Nanobody design against diaminobutyrate--2-oxoglutarate transaminase

Target, bacterial diaminobutyrate--2-oxoglutarate transaminase (possibly a single domain): MAAGLATLRFIKEQELPERARLLGERLQHRLDALADRQDCIGDVRGLGLMVGVEIVDGREQPDRLGHIPASPRLAAQIQQECLKCGLILEVGGRHSSVIRFLPPLIITEEQVDEIIDRFSEAVQAAREALSC

Starting nanobody, numbered sequentially rather than by an antibody scheme: QVQLQESGGGLVQAGGSLRLSCKASGITLDDILVTWYRQAPGKERELVALIRDEAYIETVDSVKGRFTISRDNVQNTVYLEMNNLKPEDTAVYYCNALDLDEFEQYWGQGTQVTVSS

Folding the sequences together gives this model.
């Protein structure tokens, strides 16, 4: 009984950092896939579960360095649409155009998927609201 | 130009305490996520605790109740208070800063903590 309990605690402790890394990779992968479908999503960056998504004006041409202009107006609208569906995300960055995902380390895979599903719906709703 | 300097490591007997510091220069801690990692010989680097502000703190179960992370914005420093240390806490401890505006990472050089039985 004691050996079984110690084994369970050891597995749990080793799995938490690895689990956060894997879930962060899942979150970023899902956001990259969304970026392929939504040209308003520019750069996706992160460390584990801490992920930032830059919102850009997908109708603009890239500059000579490949940068598409930030869209703080769309980022703010996406945040509002997220709030309507119960998803609280921050907007930051120098141009107020980076949406931050900072979920707790104990988040589940199902919760990661739900966050992305709601974010995807919010992006679509925000684009419709602003006709872009 | 951003630099992180860890300090406060050393040799301590089991049950003892240490306070690690991660002093930042070239950046203020506003919108910065600071994470303490540790790496024991022959093992992978593992997360220990992280802090953004007093409302956003996470600590892994293996050290919960023994380690406390905090920050002092005046000193531009993040602390890891380590109590009731065990030999299995022996590792090099690193701080990492993640800039939440550009999502750039910065690492310190590490400080050794050795817990003798």
């Amino acid at each position: 009984m004691a050996a079984g309990l110690a084994t369970l605690r050891f597995i749990k402790e080793q799995e938490l950092p690895e689990r956060a890394r894997l879930l962060g990779e899942r979150l970023q992968h899902r956001l990259d896939a969304l970026a392929d479908r939504q040209d308003c999503i520019g750069d996706v960056r992160g460390l584990g579960l801490m992920v930032g998504v830059e919102i850009v004006d997908g109708r603009e041409q890239p500059d000579r360095l490949g940068h598409i202009p930030a869209s703080p107006r769309l980022a703010a609208q996406i945040q509002q649409e997220c709030l309507k569906c119960g998803l609280i995300l921050e907007v930051g960055g120098r141009h107020s155009s980076v949406i931050r995902f900072l979920p707790p380390l104990i988040i589940t895979e199902e919760q990661v998927d739900e966050i992305i599903d709601r974010f995807s719906e919010a992006v679509q709703a925000a684009r419709e609201a602003l006709s872009c | 130009q951003v630099q992180l300097q860890e300090s406060g490591g050393g040799l301590v007997q089991a049950g003892g305490s240490l306070r690690l510091s991660c002093k930042a220069s070239g950046i203020t801690l506003d919108d910065i996520l600071v994470t303490w990692y540790r790496q024991a010989p022959g093992k992978e680097r593992e997360l220990v605790a992280l802090i953004r502000d007093e409302a956003y703190i996470e600590t892994v179960d293996s050290v919960k109740g023994r380690f406390t992370i905090s920050r002092d914005n005046v000193q531009n420093t993040v602390y890891l208070e380590m109590n009731n240390l065990k030999p299995e806490d022996t590792a090099v401890y690193y701080c990492n800063a993640l800039d939440l505006d550009e999502f750039e990472q910065y690492w310190g050089q590490g400080t050794q903590v050795t817990v003798s039985s």

All structures and changes in binding described here are computed predictions, not measurements.

Step 1 was p.Leu98Tyr + p.Leu100Ala, both in CDR3. Binder Leu98 lay against target Leu47 and Met50, while binder Leu100 touched target Arg100 and Leu102 and hydrogen-bonded to that arginine through its backbone. The predicted effect was negative. The variant could not be placed reliably on the target. Tyrosine may have crowded one nonpolar contact, or alanine hollowed out the other.

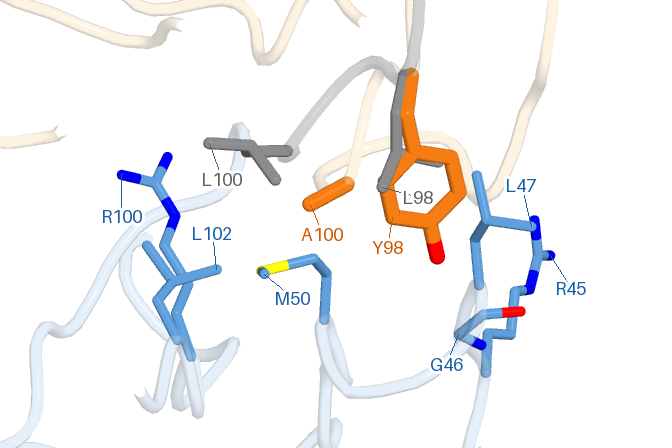
p.Leu98Tyr + p.Leu100Ala overlaid on the parent pose, with old side chains gray, new ones orange, and target residues including Leu47, Met50, Arg100 and Leu102 blue. Only one of the repeated predictions is pictured each time, with dashes for its possible hydrogen bonds; the text goes by what most predictions agree on, which may be fewer bonds.

Step 2 made p.Asp101Asn + p.Phe103Pro + p.Glu104Asp in CDR3. Binder Asp101 had a salt bridge to target Arg100 and a hydrogen bond to the target Gly93 backbone. Binder Phe103 covered target Arg45, Gly46, Met50, Val51, Gly52 and Arg100, and binder Glu104 had no persistent partner. Together they had a negative predicted effect, and no dependable binding geometry emerged. Losing the broad aromatic contact was a plausible cause, since proline reaches far less surface.

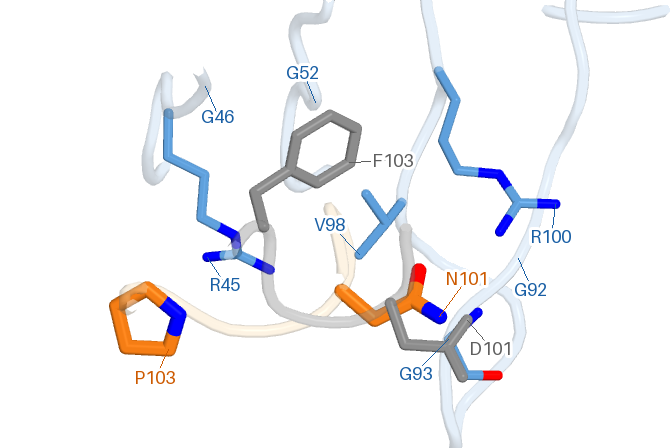
p.Asp101Asn + p.Phe103Pro near target Arg45, Gly52, Gly93 and Arg100.

In step 3, p.Asp31Ile + p.Gln105Met replaced a CDR1 aspartate paired with target Arg100 and a CDR3 glutamine resting on target Leu47. The prediction came out negative. With the pose too uncertain to read, the cost could not be assigned to either of these polar-to-nonpolar changes.

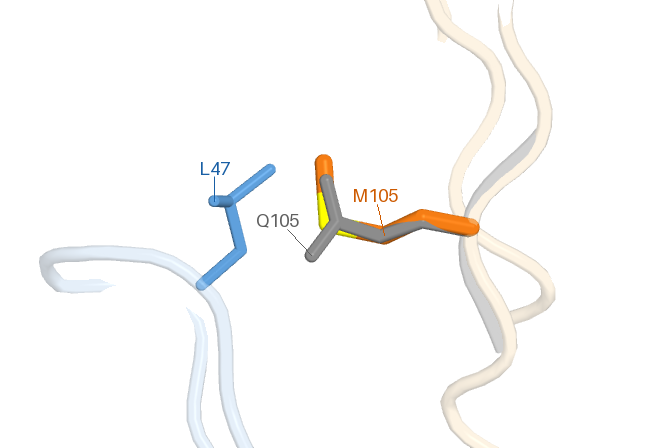
p.Gln105Met superimposed on the parent pose beside target Leu47.

Step 4 tried p.Leu50Met + p.Glu102Asp. Binder Leu50 in CDR2 touched target Leu105, and binder Glu102 in CDR3 bonded through its backbone to target Arg45. The predicted effect was positive, and this variant became the parent sequence. The new methionine reached target Met50 as well as Leu105, and the aspartate kept the backbone bond. In the binder framework, Tyr37 met target Leu47, and Glu44 paired with target Arg21 while nearing the like-charged target Glu18. Binder Arg52 and Tyr56 lost some contacts. Wider nonpolar coverage may have outweighed those losses.

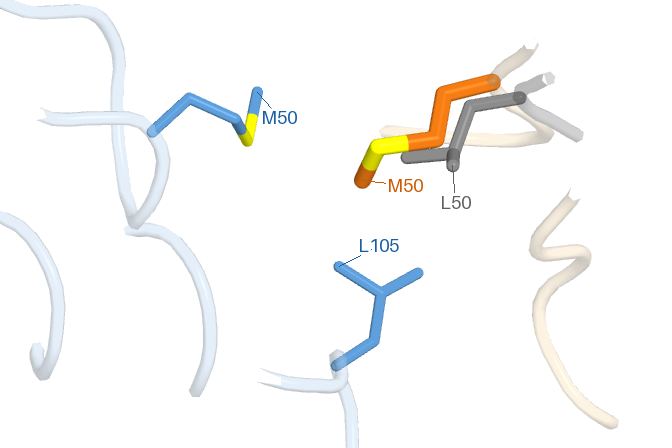
p.Leu50Met with target Met50 and Leu105.

Step 5 introduced p.Thr35Pro + p.Asn96Val. Binder Thr35 in CDR1 only grazed target Met50, and binder Asn96 at the base of CDR3 sat against target Leu47. The pair had a large positive predicted effect and was carried forward in the parent sequence. Proline now pressed against target Met50 and valine kept the Leu47 contact, while binder Glu44 lost both its charged neighbours. Nonpolar side chains probably suited this greasy patch better than hydroxyl and amide groups, which are costly to bury without partners. Neither replacement was tested alone.

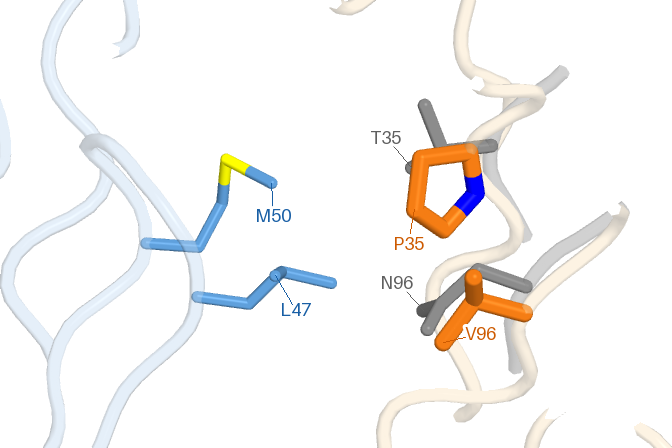
p.Thr35Pro + p.Asn96Val facing target Leu47 and Met50.

Step 6 combined p.Tyr56Val + p.Thr59Phe + p.Leu98Tyr. In CDR2, Tyr56 brushed target Leu102 and Pro103, and Thr59 brushed target Leu105. Binder Leu98 still lay on target Leu47 and Met50. The predicted effect was strongly negative, with no trustworthy pose. Tyrosine at binder position 98 had now appeared in two poorer variants, suggesting a bad fit there, though both carried other changes.

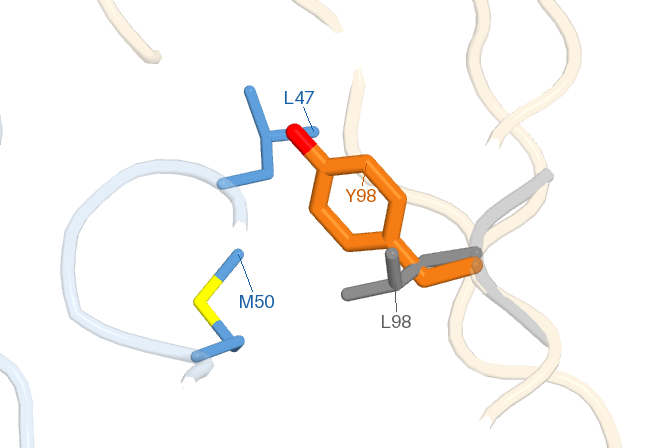
p.Leu98Tyr laid over the parent pose at target Leu47 and Met50.

Step 7 was p.Leu33Val + p.Tyr56Phe + p.Glu104Pro. Binder Leu33 in CDR1 touched target Met50, binder Tyr56 skimmed target Leu102 and Pro103, and binder Glu104 by now formed a salt bridge with target Arg45. A large negative effect was predicted. Valine kept target Met50, and both it and the phenylalanine touched target Leu102, but proline had no lasting contact. The backbone bond from binder Leu100 moved from target Arg100 to Arg45, while binder Val96 left target Leu47 and binder Phe103 left target Met50. Proline may have both removed a useful charge and distorted CDR3.

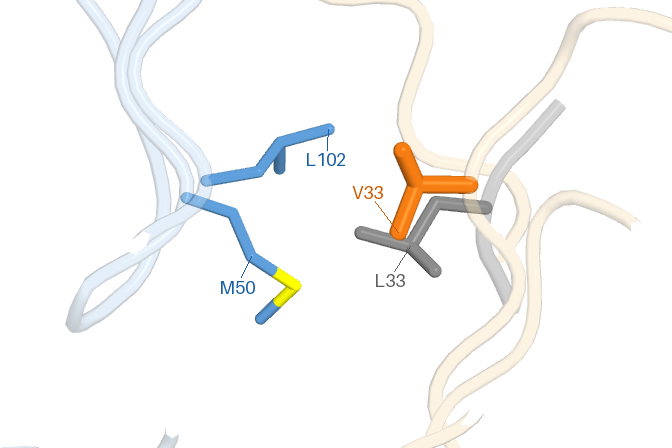
p.Leu33Val next to target Met50 and Leu102.

In step 8, p.Asp31Ser + p.Asp102Asn changed the CDR1 partner of target Arg100 and a CDR3 residue that by then scarcely reached target Arg45. The predicted effect was about neutral, and the parent sequence stayed. Serine made no regular contact, while asparagine bonded to target Arg45 through its backbone. Binder Val60 and Asp61 picked up target Pro17 and Leu16, respectively, and binder Leu100 lost target Leu102. The Asp31 salt bridge therefore looked dispensable, or at least easy to offset.

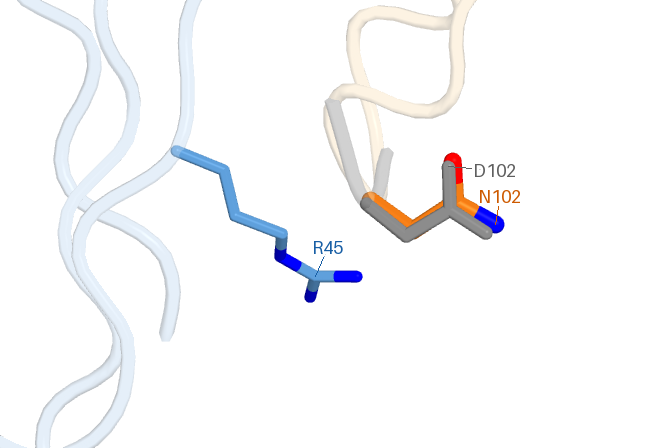
p.Asp102Asn beside target Arg45.

Step 9 tested p.Arg52Tyr + p.Leu100Ile. Binder Arg52 in CDR2 formed a salt bridge with target Glu90, despite lying near target Arg100. Binder Leu100 touched target Leu102 and had its backbone bond to target Arg100. This time the predicted effect was sharply negative. Tyrosine found no stable partner, and isoleucine kept the backbone bond but leaned on target Arg100 instead of Leu102. The lost charge pair was a likely cost, and the altered branching may have added to it.

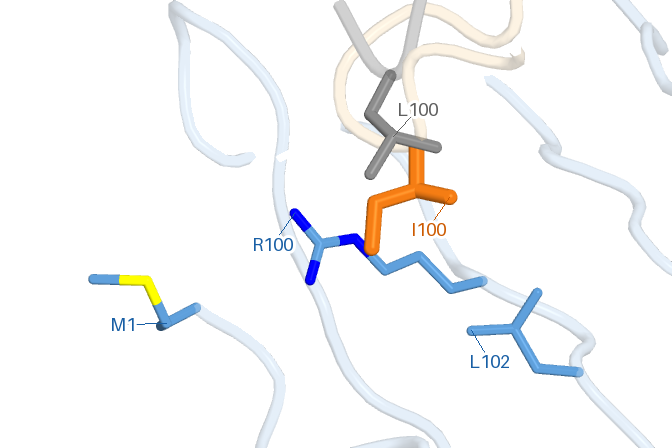
p.Leu100Ile with target Arg100 and Leu102.

Step 10, p.Asp31Trp + p.Asp101His, replaced both binder aspartates that paired with target Arg100; Asp101 also touched target Gly93. Its predicted effect was large and negative. Tryptophan settled on target Leu102, and histidine made a backbone-to-backbone bond with target Gly93. The nanobody shifted, bringing its residues 33, 35 and 50 onto target Leu47 and pulling its framework Tyr37 and Leu47 off target Leu47 and Leu105, respectively. Bulky rings in place of both partners of the arginine may have forced the move.

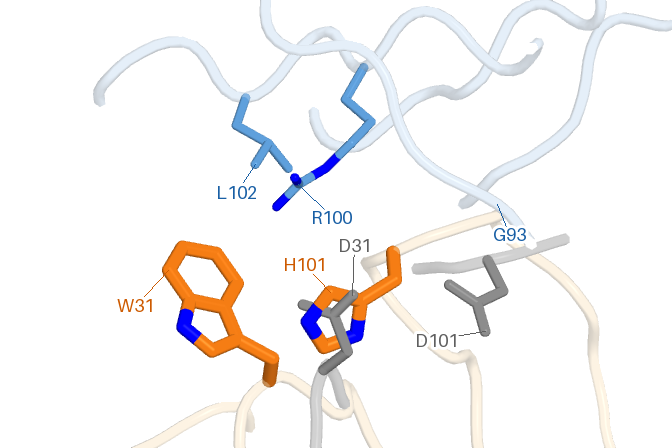
p.Asp31Trp + p.Asp101His around target Gly93, Arg100 and Leu102.

Step 11 made p.Asp31Lys + p.Gln105Met. Binder Asp31 paired with target Arg100, and binder Gln105 touched target Leu47 and now hydrogen-bonded to the target Gly46 backbone. The prediction was heavily negative. Lysine held no contact, methionine hardly reached target Gly46 or Leu47, and the pose shifted with the same gains and losses as in step 10. Lysine was probably repelled by the arginine, and methionine could not supply the side-chain hydrogen bond.

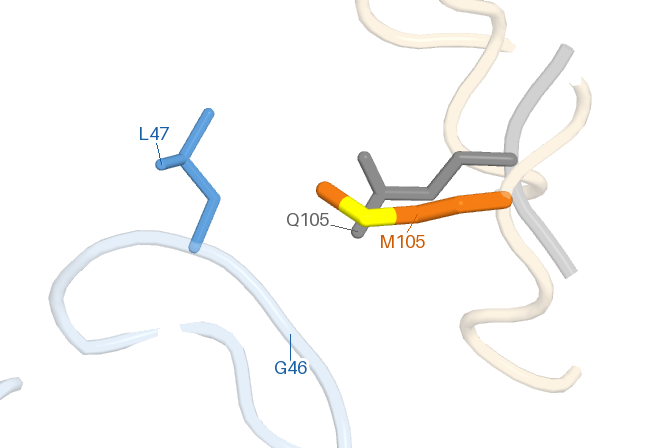
p.Gln105Met near target Gly46 and Leu47.

Step 12 tried p.Arg52Leu + p.Asp102Ser, changing the partner of target Glu90 and the residue that grazed target Arg45. The effect was predicted to be negative. Leucine made no consistent contact, although serine bonded through its backbone to target Arg45 and binder Asp101 gained a bond to the target Gly93 backbone. As in step 9, losing the Glu90 salt bridge seemed the likelier cause.

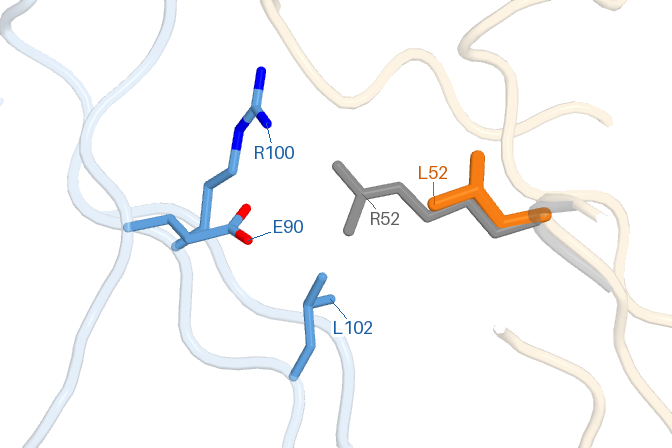
p.Arg52Leu with target Glu90, Arg100 and Leu102.

In step 13, p.Leu98Phe + p.Phe103Met altered two nonpolar CDR3 residues. Leu98 lay on target Leu47 and Met50, and Phe103 spanned target Arg45, Met50, Val51, Gly52, Val98 and Arg100. A strongly negative predicted effect followed. The new phenylalanine added target Gly46. Methionine reached target Asp43 and Val44 and made a backbone bond to Arg45, but left Met50, Val51 and Arg100. Binder Leu100 also lost its backbone bond to target Arg100. Moving the ring from position 103 to 98 may have unseated the loop despite the new contacts.

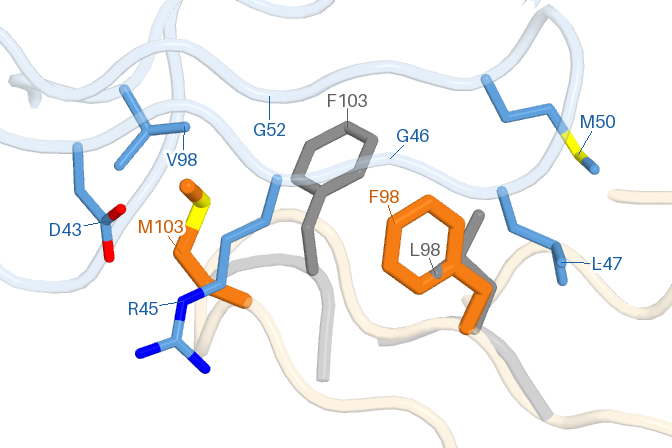
p.Leu98Phe + p.Phe103Met among target Asp43, Arg45, Leu47, Met50 and Val98.

Step 14 was p.Met50Asn + p.Gln105Arg. Binder Met50 touched target Met50 and Leu105, while binder Gln105 touched target Leu47 and bonded to the Gly46 backbone. The predicted effect was essentially nil, so the parent sequence was kept. Arginine preserved that bond, and asparagine moved to target Leu47 as the pose shifted. The Glu90 salt bridge and the framework contacts with target Leu47 and Leu105 disappeared, while binder Pro35 gained target Leu47 and binder Arg52 and Tyr56 gained target Met50. The new packing may have compensated.

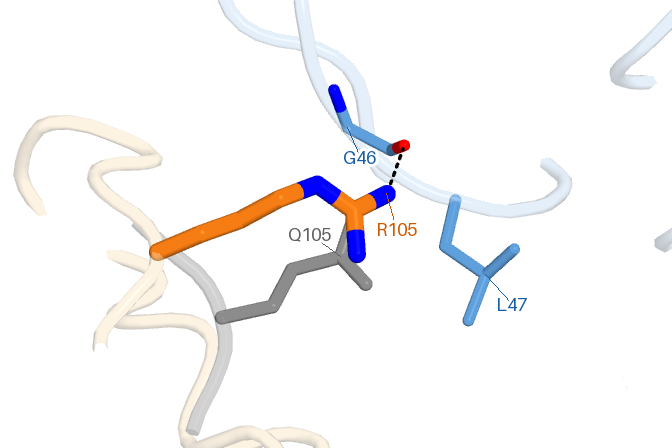
p.Gln105Arg beside target Gly46 and Leu47.

Step 15 combined p.Met50Leu + p.Asp101Asn + p.Asp102Ser. Binder Met50 lay on target Met50 and Leu105, binder Asp101 touched target Gly93 and paired with Arg100, and binder Asp102 grazed target Arg45. The predicted effect was positive, making this the parent sequence. The restored leucine touched only target Leu105. Asparagine hydrogen-bonded to target Arg100 and the Gly93 backbone, and serine made the backbone bond to target Arg45. These bonds may have seated CDR3 better, though no single replacement could be credited. Asn101 and Ser102 had each appeared in a poorer variant, which pointed to their companions there as the trouble.

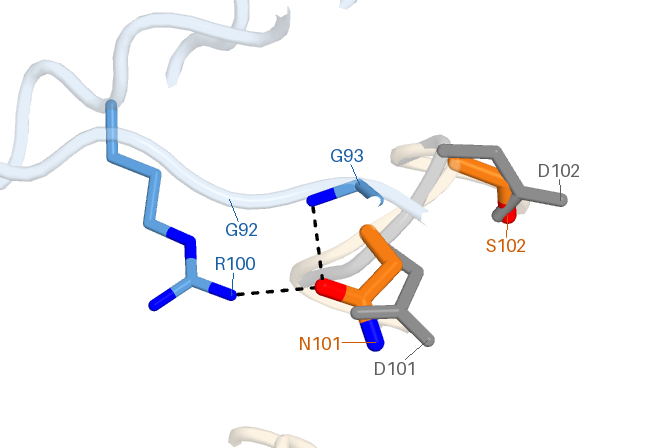
p.Asp101Asn + p.Asp102Ser near target Gly92, Gly93 and Arg100.

The best design overall came from step 15 and carried p.Thr35Pro + p.Asn96Val + p.Asp101Asn + p.Glu102Ser. Its predicted binding was far better than the starting nanobody's, and its interface was modelled with confidence.

Final sequence: QVQLQESGGGLVQAGGSLRLSCKASGITLDDILVPWYRQAPGKERELVALIRDEAYIETVDSVKGRFTISRDNVQNTVYLEMNNLKPEDTAVYYCVALDLNSFEQYWGQGTQVTVSS

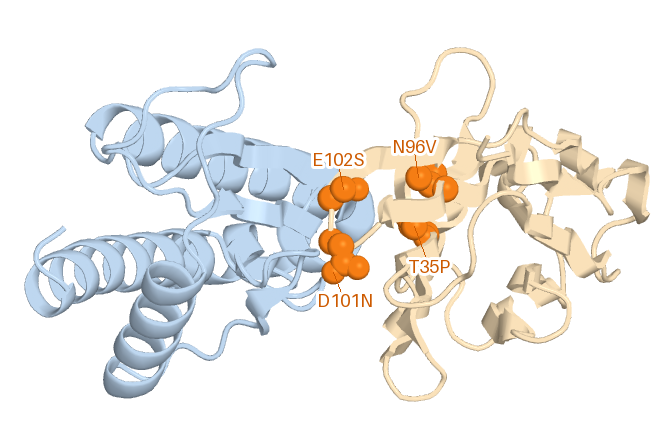
The whole final complex, with the target pale blue, the binder pale orange and side chains that differ from the start as orange spheres.

For this target, the predictions favored compact nonpolar side chains over target Leu47 and Met50, supplied by binder Leu33, Pro35, Val96 and Leu98, with framework Tyr37 and Trp107 alongside. They favored an aromatic ring at binder 103, leucine at binder 100, and leucine or methionine at binder 50 facing target Leu105.

Around that core, they favored binder Arg52 opposite target Glu90, binder Glu104 opposite target Arg45, and a hydrogen-bond donor at binder 105 for the target Gly46 backbone. Binder 101 did best with a small polar partner for target Gly93 and Arg100, which need not be charged. Binder 102 bonded through its backbone and tolerated several polar side chains.

The changes to avoid, all inferred from combined replacements, were aromatic rings at binder 98, proline at 103 or 104, methionine at 103 or 105, loss of Arg52, and bulky or positively charged residues at 31.